# Fitting a minibinder to bacterial thioredoxin

A tryptophan just ahead of the two active-site cysteines is the landmark of this site on bacterial thioredoxin. Beside it lie surface loops and a short, alanine-rich helix. The binder is a helical miniprotein of 76 residues. All structures and binding outcomes described here are computed predictions, not measurements.

Target sequence: MSNTVKVTDDTFKAEVLESDVPVIVDFWATWCGPCLQIAPILEELAGEYAGKVKIAKLDSDENPAITAAYGVVSIPTLNFYSGGELVKSIVGGRPKRILVEEIDALLS

Starting binder sequence: QRRALWRELMRETFRAFEESGDDPQIAHFVERTVERLLERGDLRLALRFLEFVVRVMRRRGDPDAERFERRLRELQ

Backbone model:
Amino acid sequence: MSNTVKVTDDTFKAEVLESDVPVIVDFWATWCGPCLQIAPILEELAGEYAGKVKIAKLDSDENPAITAAYGVVSIPTLNFYSGGELVKSIVGGRPKRILVEEIDALLS
Amino acid sequence: QRRALWRELMRETFRAFEESGDDPQIAHFVERTVERLLERGDLRLALRFLEFVVRVMRRRGDPDAERFERRLRELQ
Repeated sequence: MSNTVKVTDDTFKAEVLESDVPVIVDFWATWCGPCLQIAPILEELAGEYAGKVKIAKLDSDENPAITAAYGVVSIPTLNFYSGGELVKSIVGGRPKRILVEEIDALLS
Repeated sequence: QRRALWRELMRETFRAFEESGDDPQIAHFVERTVERLLERGDLRLALRFLEFVVRVMRRRGDPDAERFERRLRELQ
């Protein structure tokens, strides 16, 4: 069972913008090696922050409307949403310790 | 299949944006790509591609968004 939530163009509003907790959206694609390399880290973090942060995954190929709406042209991109607003964007993969620092800052 | 063609197109598009540091290189990529798709008879794919690129360009403040939006209208 995956700890991350799949989101699409159709579910983005409900799952991300209307979420009761902050949401981190991973913009990824199956052909993106660095995207695949960070996926296990995101699964770990989704478990560790369960109930405090939702970690969502959006396949950029299959969901071009949201991808374009947020101007995502380099993947992986991690967008941080809180209260229905984009509050931070990280382009490129990061080691787990950096992502923990960013999540803790978001929650403080 | 059309799904596989769209994925390959998106891969090429992301690569082009990552490699380009300025607007002229992206505009040339977009023009060549639309031309190639139309030469193959892939009108639906060309429209979908242009819709994506125009939205991205508008979000990023790229002045070429207007030019490609006109192209998109001409093809519809």

The binder's helix 1 runs along the target loops that carry Trp31, Ser60 to Glu62, and Val73 to Ile75. Its helix 3 lies against the target helix spanning Pro64 to Tyr70. Each step makes one mutation in the running best, initially the starting binder, and is judged against that design.

## Contacts with the target's helix and loops

Step 1, R55I, leaves predicted binding about the same. Arg55, in binder helix 3, rests against the target's Ala68 and Ala69. Isoleucine reaches only Ala68, and the binder's Arg59 also loses touch with target Gly71. Neither the positive charge nor the longer reach seems essential at position 55. The starting design remains the running best.

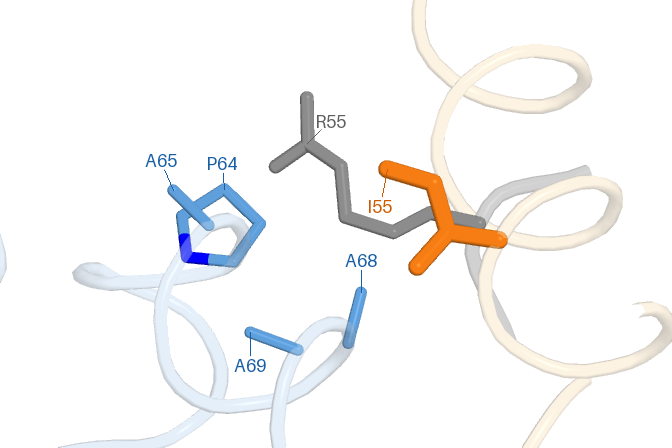
R55I, with the old side chain in gray, the new one in orange, and target residues Pro64, Ala65, Ala68 and Ala69 in blue. In every panel, a dashed line is a polar contact in that particular model; the text follows the consensus of the predictions, so the two can differ.

In step 2, E18V is predicted to bind far worse. Glu18, in binder helix 1, lies against the target's Ser74 and hydrogen bonds to it. The valine variant yields no reliable model of the complex, so its contacts are unknown. Valine cannot form that side-chain bond and is a poor helix former, and either could contribute.

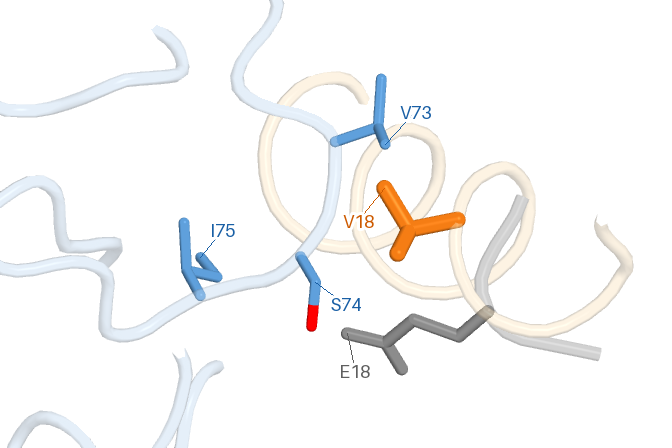
E18V laid onto the earlier design's pose, beside target Val73, Ser74 and Ile75.

With F14R in step 3, the modelled interaction gets much weaker. The binder's Phe14 sits one helical turn from Glu18, among target Trp31, Ser60, Val73 and Ile75. With arginine there, the binder cannot be placed with confidence. A charged, flexible side chain is probably a poor substitute for a flat ring in these largely nonpolar surroundings.

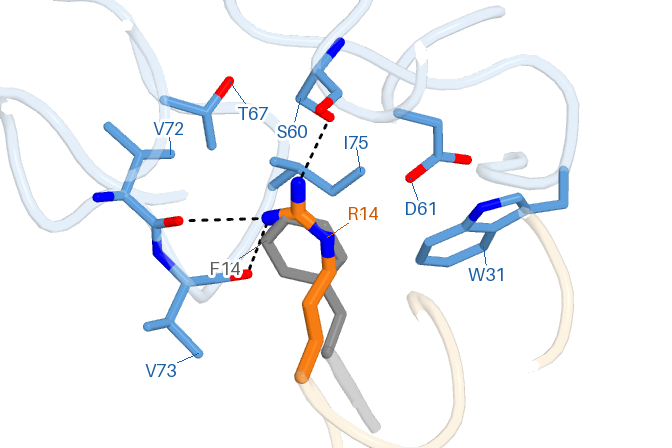
F14R among target Trp31, Ser60, Asp61, Thr67, Val72, Val73 and Ile75.

## A binder loop and the flanks of the interface

Step 4, D23S, is predicted to improve binding. Position 23 lies in a binder loop, and neither aspartate nor serine makes a lasting contact with the target. The contacts therefore do not explain the gain, although removing a charge or altering the loop's shape might act indirectly. Ser23 is carried forward in the new running best.

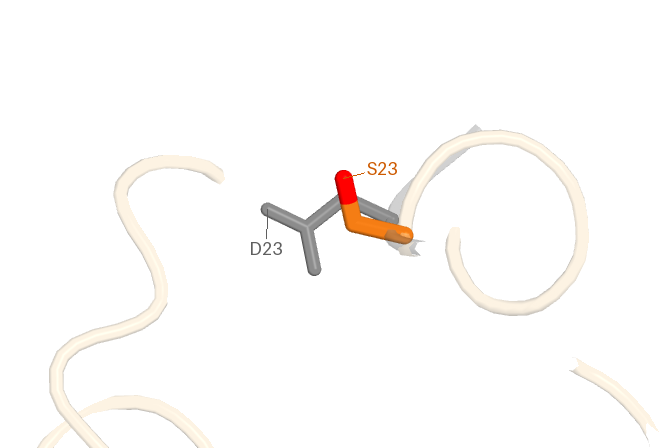
D23S, with no target residue near enough to be drawn.

R55F, in step 5, makes a much poorer predicted binder. Phenylalanine keeps the contact with target Ala68 and gives up Ala69, just as isoleucine did without penalty. The missing contact thus cannot account for the difference. A broad, rigid ring may be harder to accommodate here than either a compact branched side chain or a flexible arginine.

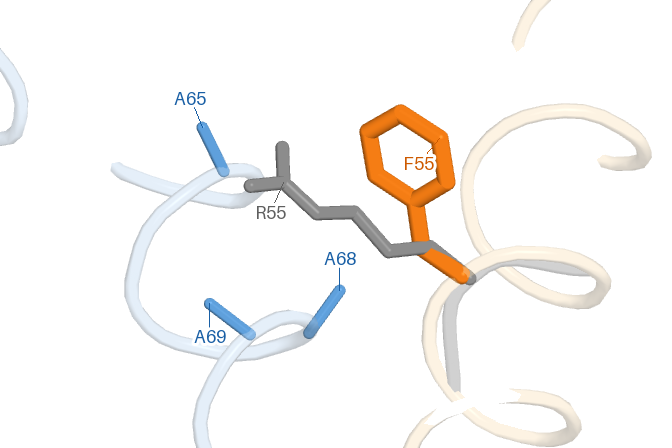
R55F beside target Ala65, Ala68 and Ala69.

In step 6, F17A is predicted to diminish binding sharply. The Phe17 ring in binder helix 1 leans on target Val73, which alanine only grazes. The neighbouring Glu18 also loses its hydrogen bond to target Ser74. This suggests that the ring both covers a hydrophobic side chain and helps hold this part of the helix in position.

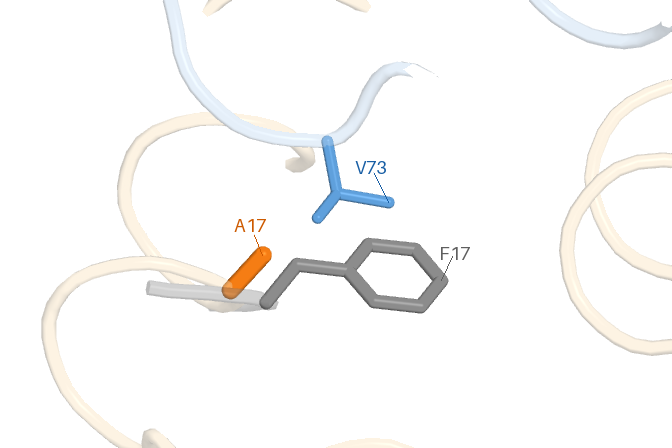
F17A beside target Val73.

Step 7 introduces R59P, and the modelled interaction becomes far weaker. Arg59, in binder helix 3, lies along target Ala69, Tyr70 and Gly71 and hydrogen bonds to the Ala69 backbone. Proline holds none of these contacts, and the binder's Arg60 comes away from target Val73. Proline lacks the amide hydrogen that a helix uses in its own hydrogen bonds, so backbone distortion may add to the loss of the side chain.

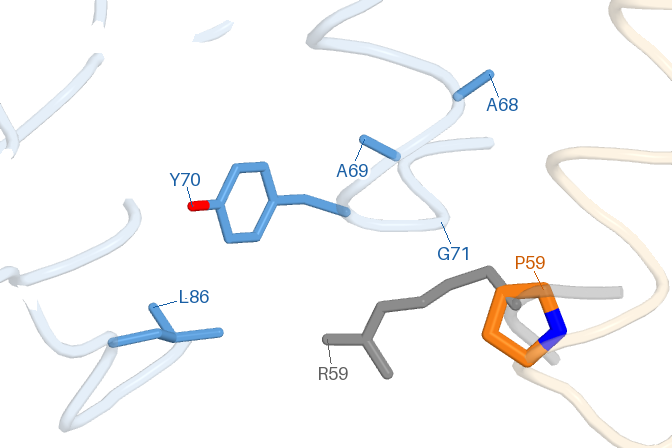
R59P near target Ala68, Ala69, Tyr70, Gly71 and Leu86.

## Around Trp31, Pro64 and Ser74

F14H, in step 8, is predicted to bind much worse. Histidine still meets target Trp31 and Val73 and even hydrogen bonds to the Val73 backbone, but it no longer reaches Ser60 or Ile75. Elsewhere, the binder's Met10 leaves Asp61, Glu18 loses its bond to Ser74, and Arg60 leaves Val73. Together with F14R, this suggests that position 14 needs a sizeable hydrophobic ring, for which a new hydrogen bond is no substitute.

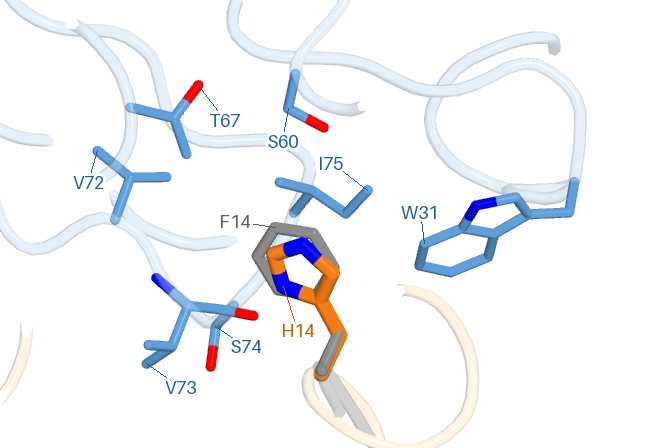
F14H among target Trp31, Ser60, Thr67, Val72, Val73, Ser74 and Ile75.

In step 9, F52I is predicted to impair binding severely. Phe52, in binder helix 3, spreads over Pro64, Thr67 and Ala68 on the target helix. The isoleucine variant has no dependable bound arrangement to inspect. Since both residues are hydrophobic, the likely difference is shape: a flat ring can cover these small side chains more broadly than a short, branched group can.

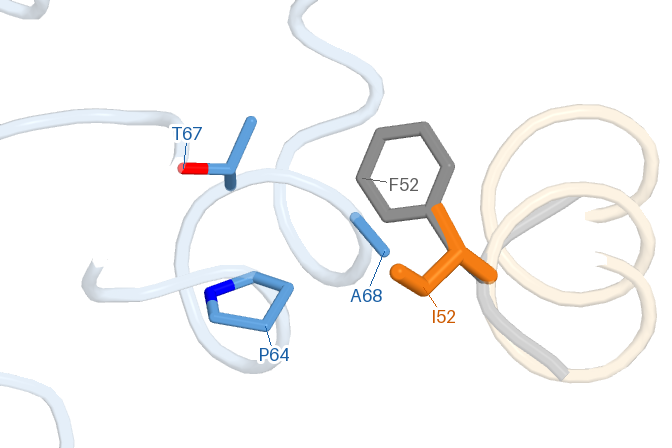
F52I laid onto the earlier design's pose, next to target Pro64, Thr67 and Ala68.

Step 10, E18A, gives a poorer predicted binder, though the drop is smaller than with valine. Alanine makes no persistent target contact, so the binder gives up both the hydrogen bond and the packing at Ser74. Because alanine suits helices well, this result points to the value of the glutamate side chain itself. Valine's larger penalty may reflect the added burden of its branched shape.

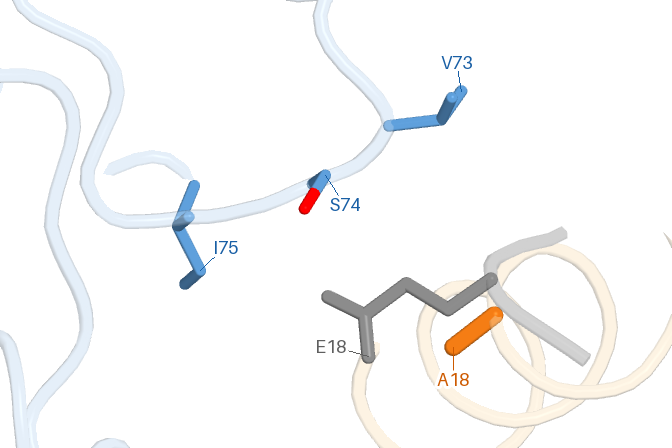
E18A beside target Val73, Ser74 and Ile75.

With M10I in step 11, the modelled interaction is essentially unchanged. Met10, in binder helix 1, rests on target Asp61, while isoleucine only brushes it. Meanwhile the binder's Arg3 gains a packing contact with target Glu62. Close contact at position 10 appears dispensable, or else is offset by this gain. The running best keeps methionine.

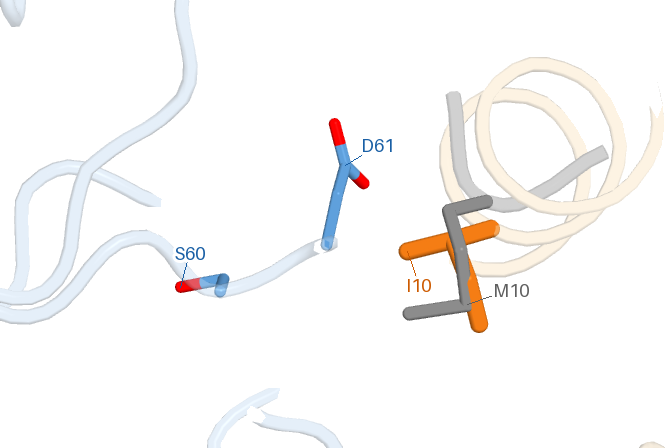
M10I beside target Ser60 and Asp61.

## From Ala68 to Val73, and the binder's N-terminus

In step 12, V56M is predicted to bind far worse. In the running best, Val56 of binder helix 3 touches target Ala68. Methionine keeps that contact and extends to Gly71, Val72 and Val73. The binder's Arg55 also picks up Ala65, but Arg60 loses Val73. Wider contact need not mean a better fit, and the longer side chain may crowd a space suited to valine.

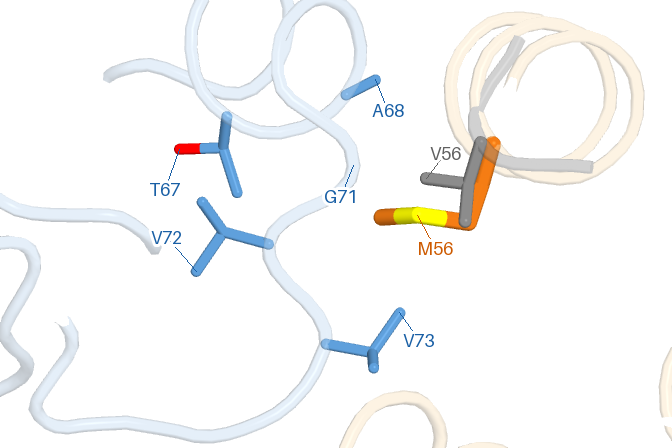
V56M among target Thr67, Ala68, Gly71, Val72 and Val73.

R59I, in step 13, makes little difference to predicted binding and is not kept. Isoleucine stays against target Ala69 and Gly71 but gives up Tyr70 and the hydrogen bond to the Ala69 backbone. That bond and the arginine's charge therefore seem optional. The damage from R59P more likely comes from disturbing the helix or losing the packing altogether.

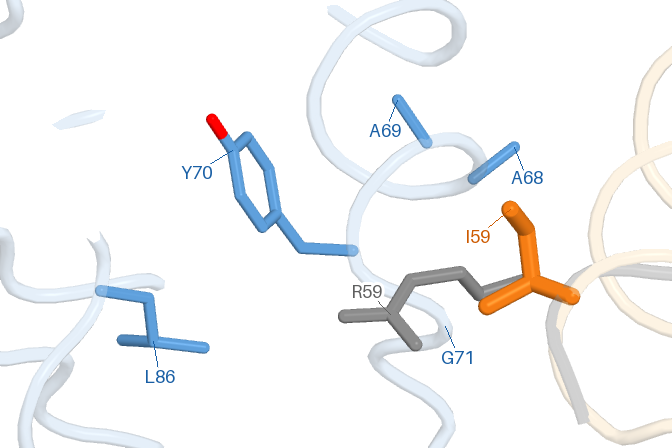
R59I near target Ala68, Ala69, Tyr70, Gly71 and Leu86.

Step 14, R2H, is predicted to bind about as well as the running best. Position 2 is at the beginning of binder helix 1, where neither arginine nor histidine keeps hold of the target. An exchange of polar side chains away from the interface can readily pass unnoticed, and the running best stays as it is.

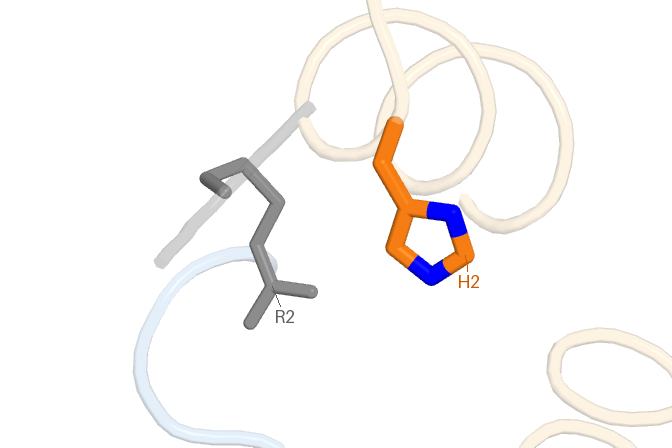
R2H with the old binder laid onto the new pose and no target residue close enough to be drawn.

With V56P in step 15, the modelled interaction weakens greatly. Proline trades valine's contact with target Ala68 for Gly71 and Val73. The binder's Arg59 loses Ala69, and Arg60 loses Val73. Proline is close to valine in size, so a distorted helix 3 is a more plausible cause than bulk. Taken with V56M, this suggests that position 56 needs both a compact side chain and a regular helical backbone.

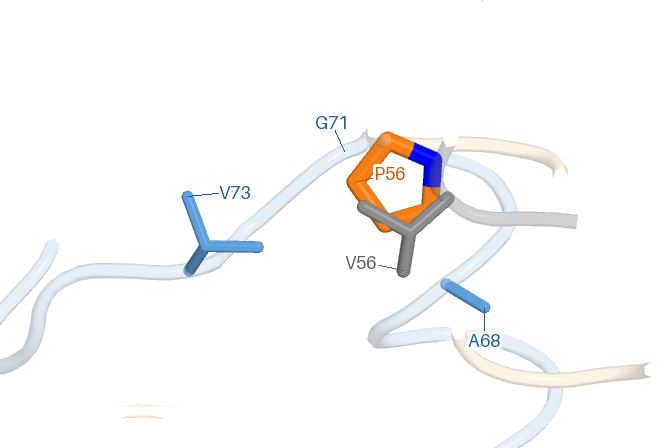
V56P beside target Ala68, Gly71 and Val73.

## Along the binder's first helix

W6Y, in step 16, is a much poorer predicted binder. The binder's Trp6 lies against target Asp61 and Pro64 and hydrogen bonds to the Asp61 backbone. Tyrosine retains only the packing against Asp61, and the binder's Arg60 again parts from Val73. Tryptophan's fused rings offer a broad face and an NH donor together, a geometry that tyrosine apparently cannot reproduce.

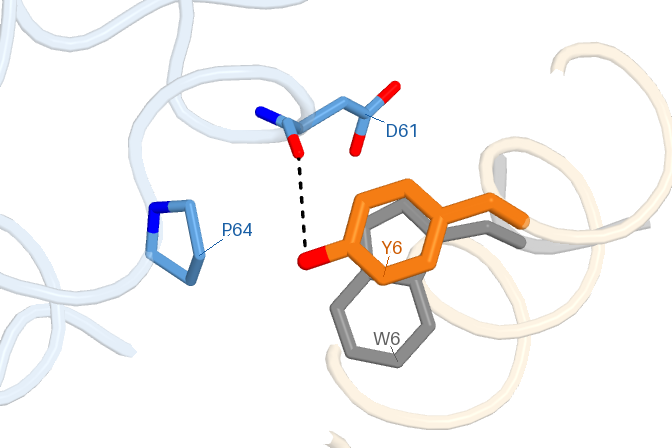
W6Y beside target Asp61 and Pro64.

In step 17, E18Y is predicted to diminish binding greatly. In place of a complex with the binder's Glu18 bonded to target Ser74, the prediction settles on no trustworthy arrangement. Tyrosine can form hydrogen bonds, but its hydroxyl sits at the end of a bulky, rigid ring. Valine, alanine and tyrosine all fall short, which suggests that glutamate's reach and flexible polar tip suit this spot.

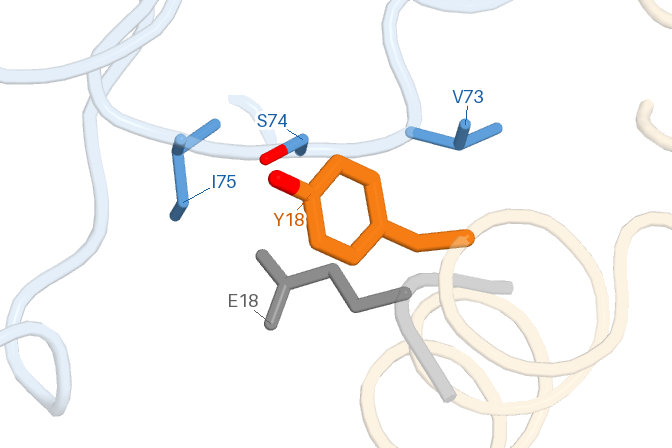
E18Y beside target Val73, Ser74 and Ile75.

Step 18, R2P, is predicted to boost binding. Like arginine, proline has no lasting target contact at binder position 2, so the interface offers no direct explanation. Histidine brought no gain here, which hints at something particular to proline. Unlike positions 56 and 59, position 2 is in the first turn of a helix, where no amide hydrogen is needed and a rigid ring may steady the backbone. Pro2 joins Ser23 in the running best.

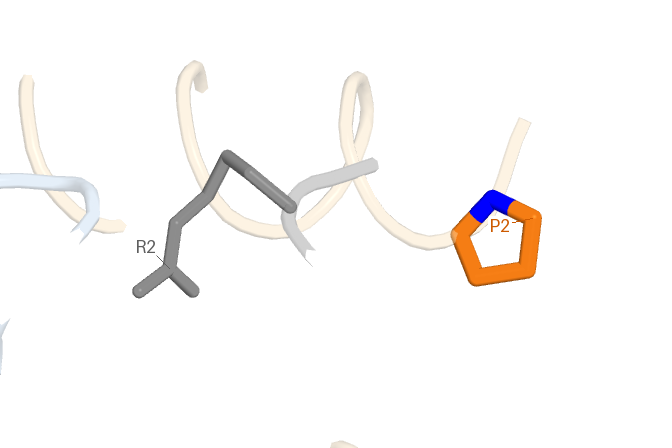
R2P with the old binder laid onto the new pose and no target residue within drawing range.

## The whole complex

The best design overall is D23S+R2P. It is predicted to bind better than the starting binder, and its interface is modelled with confidence.

Final binder sequence: QPRALWRELMRETFRAFEESGDSPQIAHFVERTVERLLERGDLRLALRFLEFVVRVMRRRGDPDAERFERRLRELQ

Neither mutated residue is in steady contact with thioredoxin, and the interface largely resembles the original. Among the differences, the binder's Phe14 also reaches target Val72, and Arg60 hydrogen bonds to the Gly71 backbone. Arg59 no longer bonds to the Ala69 backbone, and Arg7 lacks its initial salt bridge to Glu62.

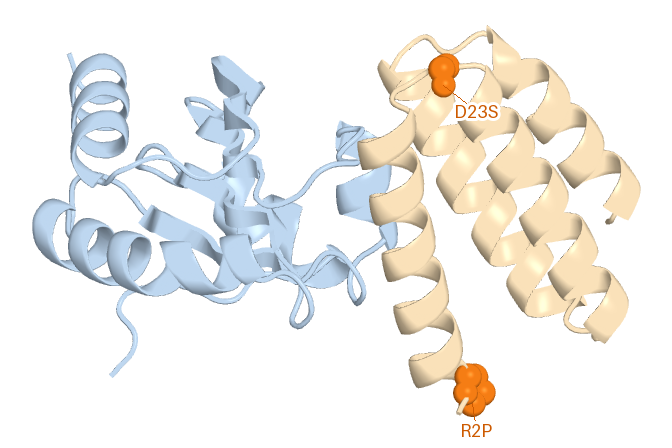
The final complex, with the target in pale blue, the binder in pale orange, and the side chains that differ from the start as orange spheres.

## What thioredoxin wants from a binder

The predictions favor an interface carried by well-fitted aromatic side chains. In binder helix 1, these are Trp6 against the target's Asp61 and Pro64, Phe14 among Trp31, Val73 and Ile75, and Phe17 on Val73. In helix 3, Phe52 covers target Pro64, Thr67 and Ala68. The models also favor glutamate at binder position 18, hydrogen bonded to target Ser74, and a compact valine at position 56, against Ala68.

Binder positions 10, 55 and 59 are more forgiving, and each accepts isoleucine with little predicted change. The predicted gains come from outside the contact surface, with serine at loop position 23 and proline at the start of helix 1.

The predictions argue against shrinking the aromatic anchors, putting a polar or charged residue at position 14, or replacing Glu18 with a nonpolar or aromatic residue. They also disfavor phenylalanine at 55, a longer side chain at 56, and proline at 56 or 59 within helix 3.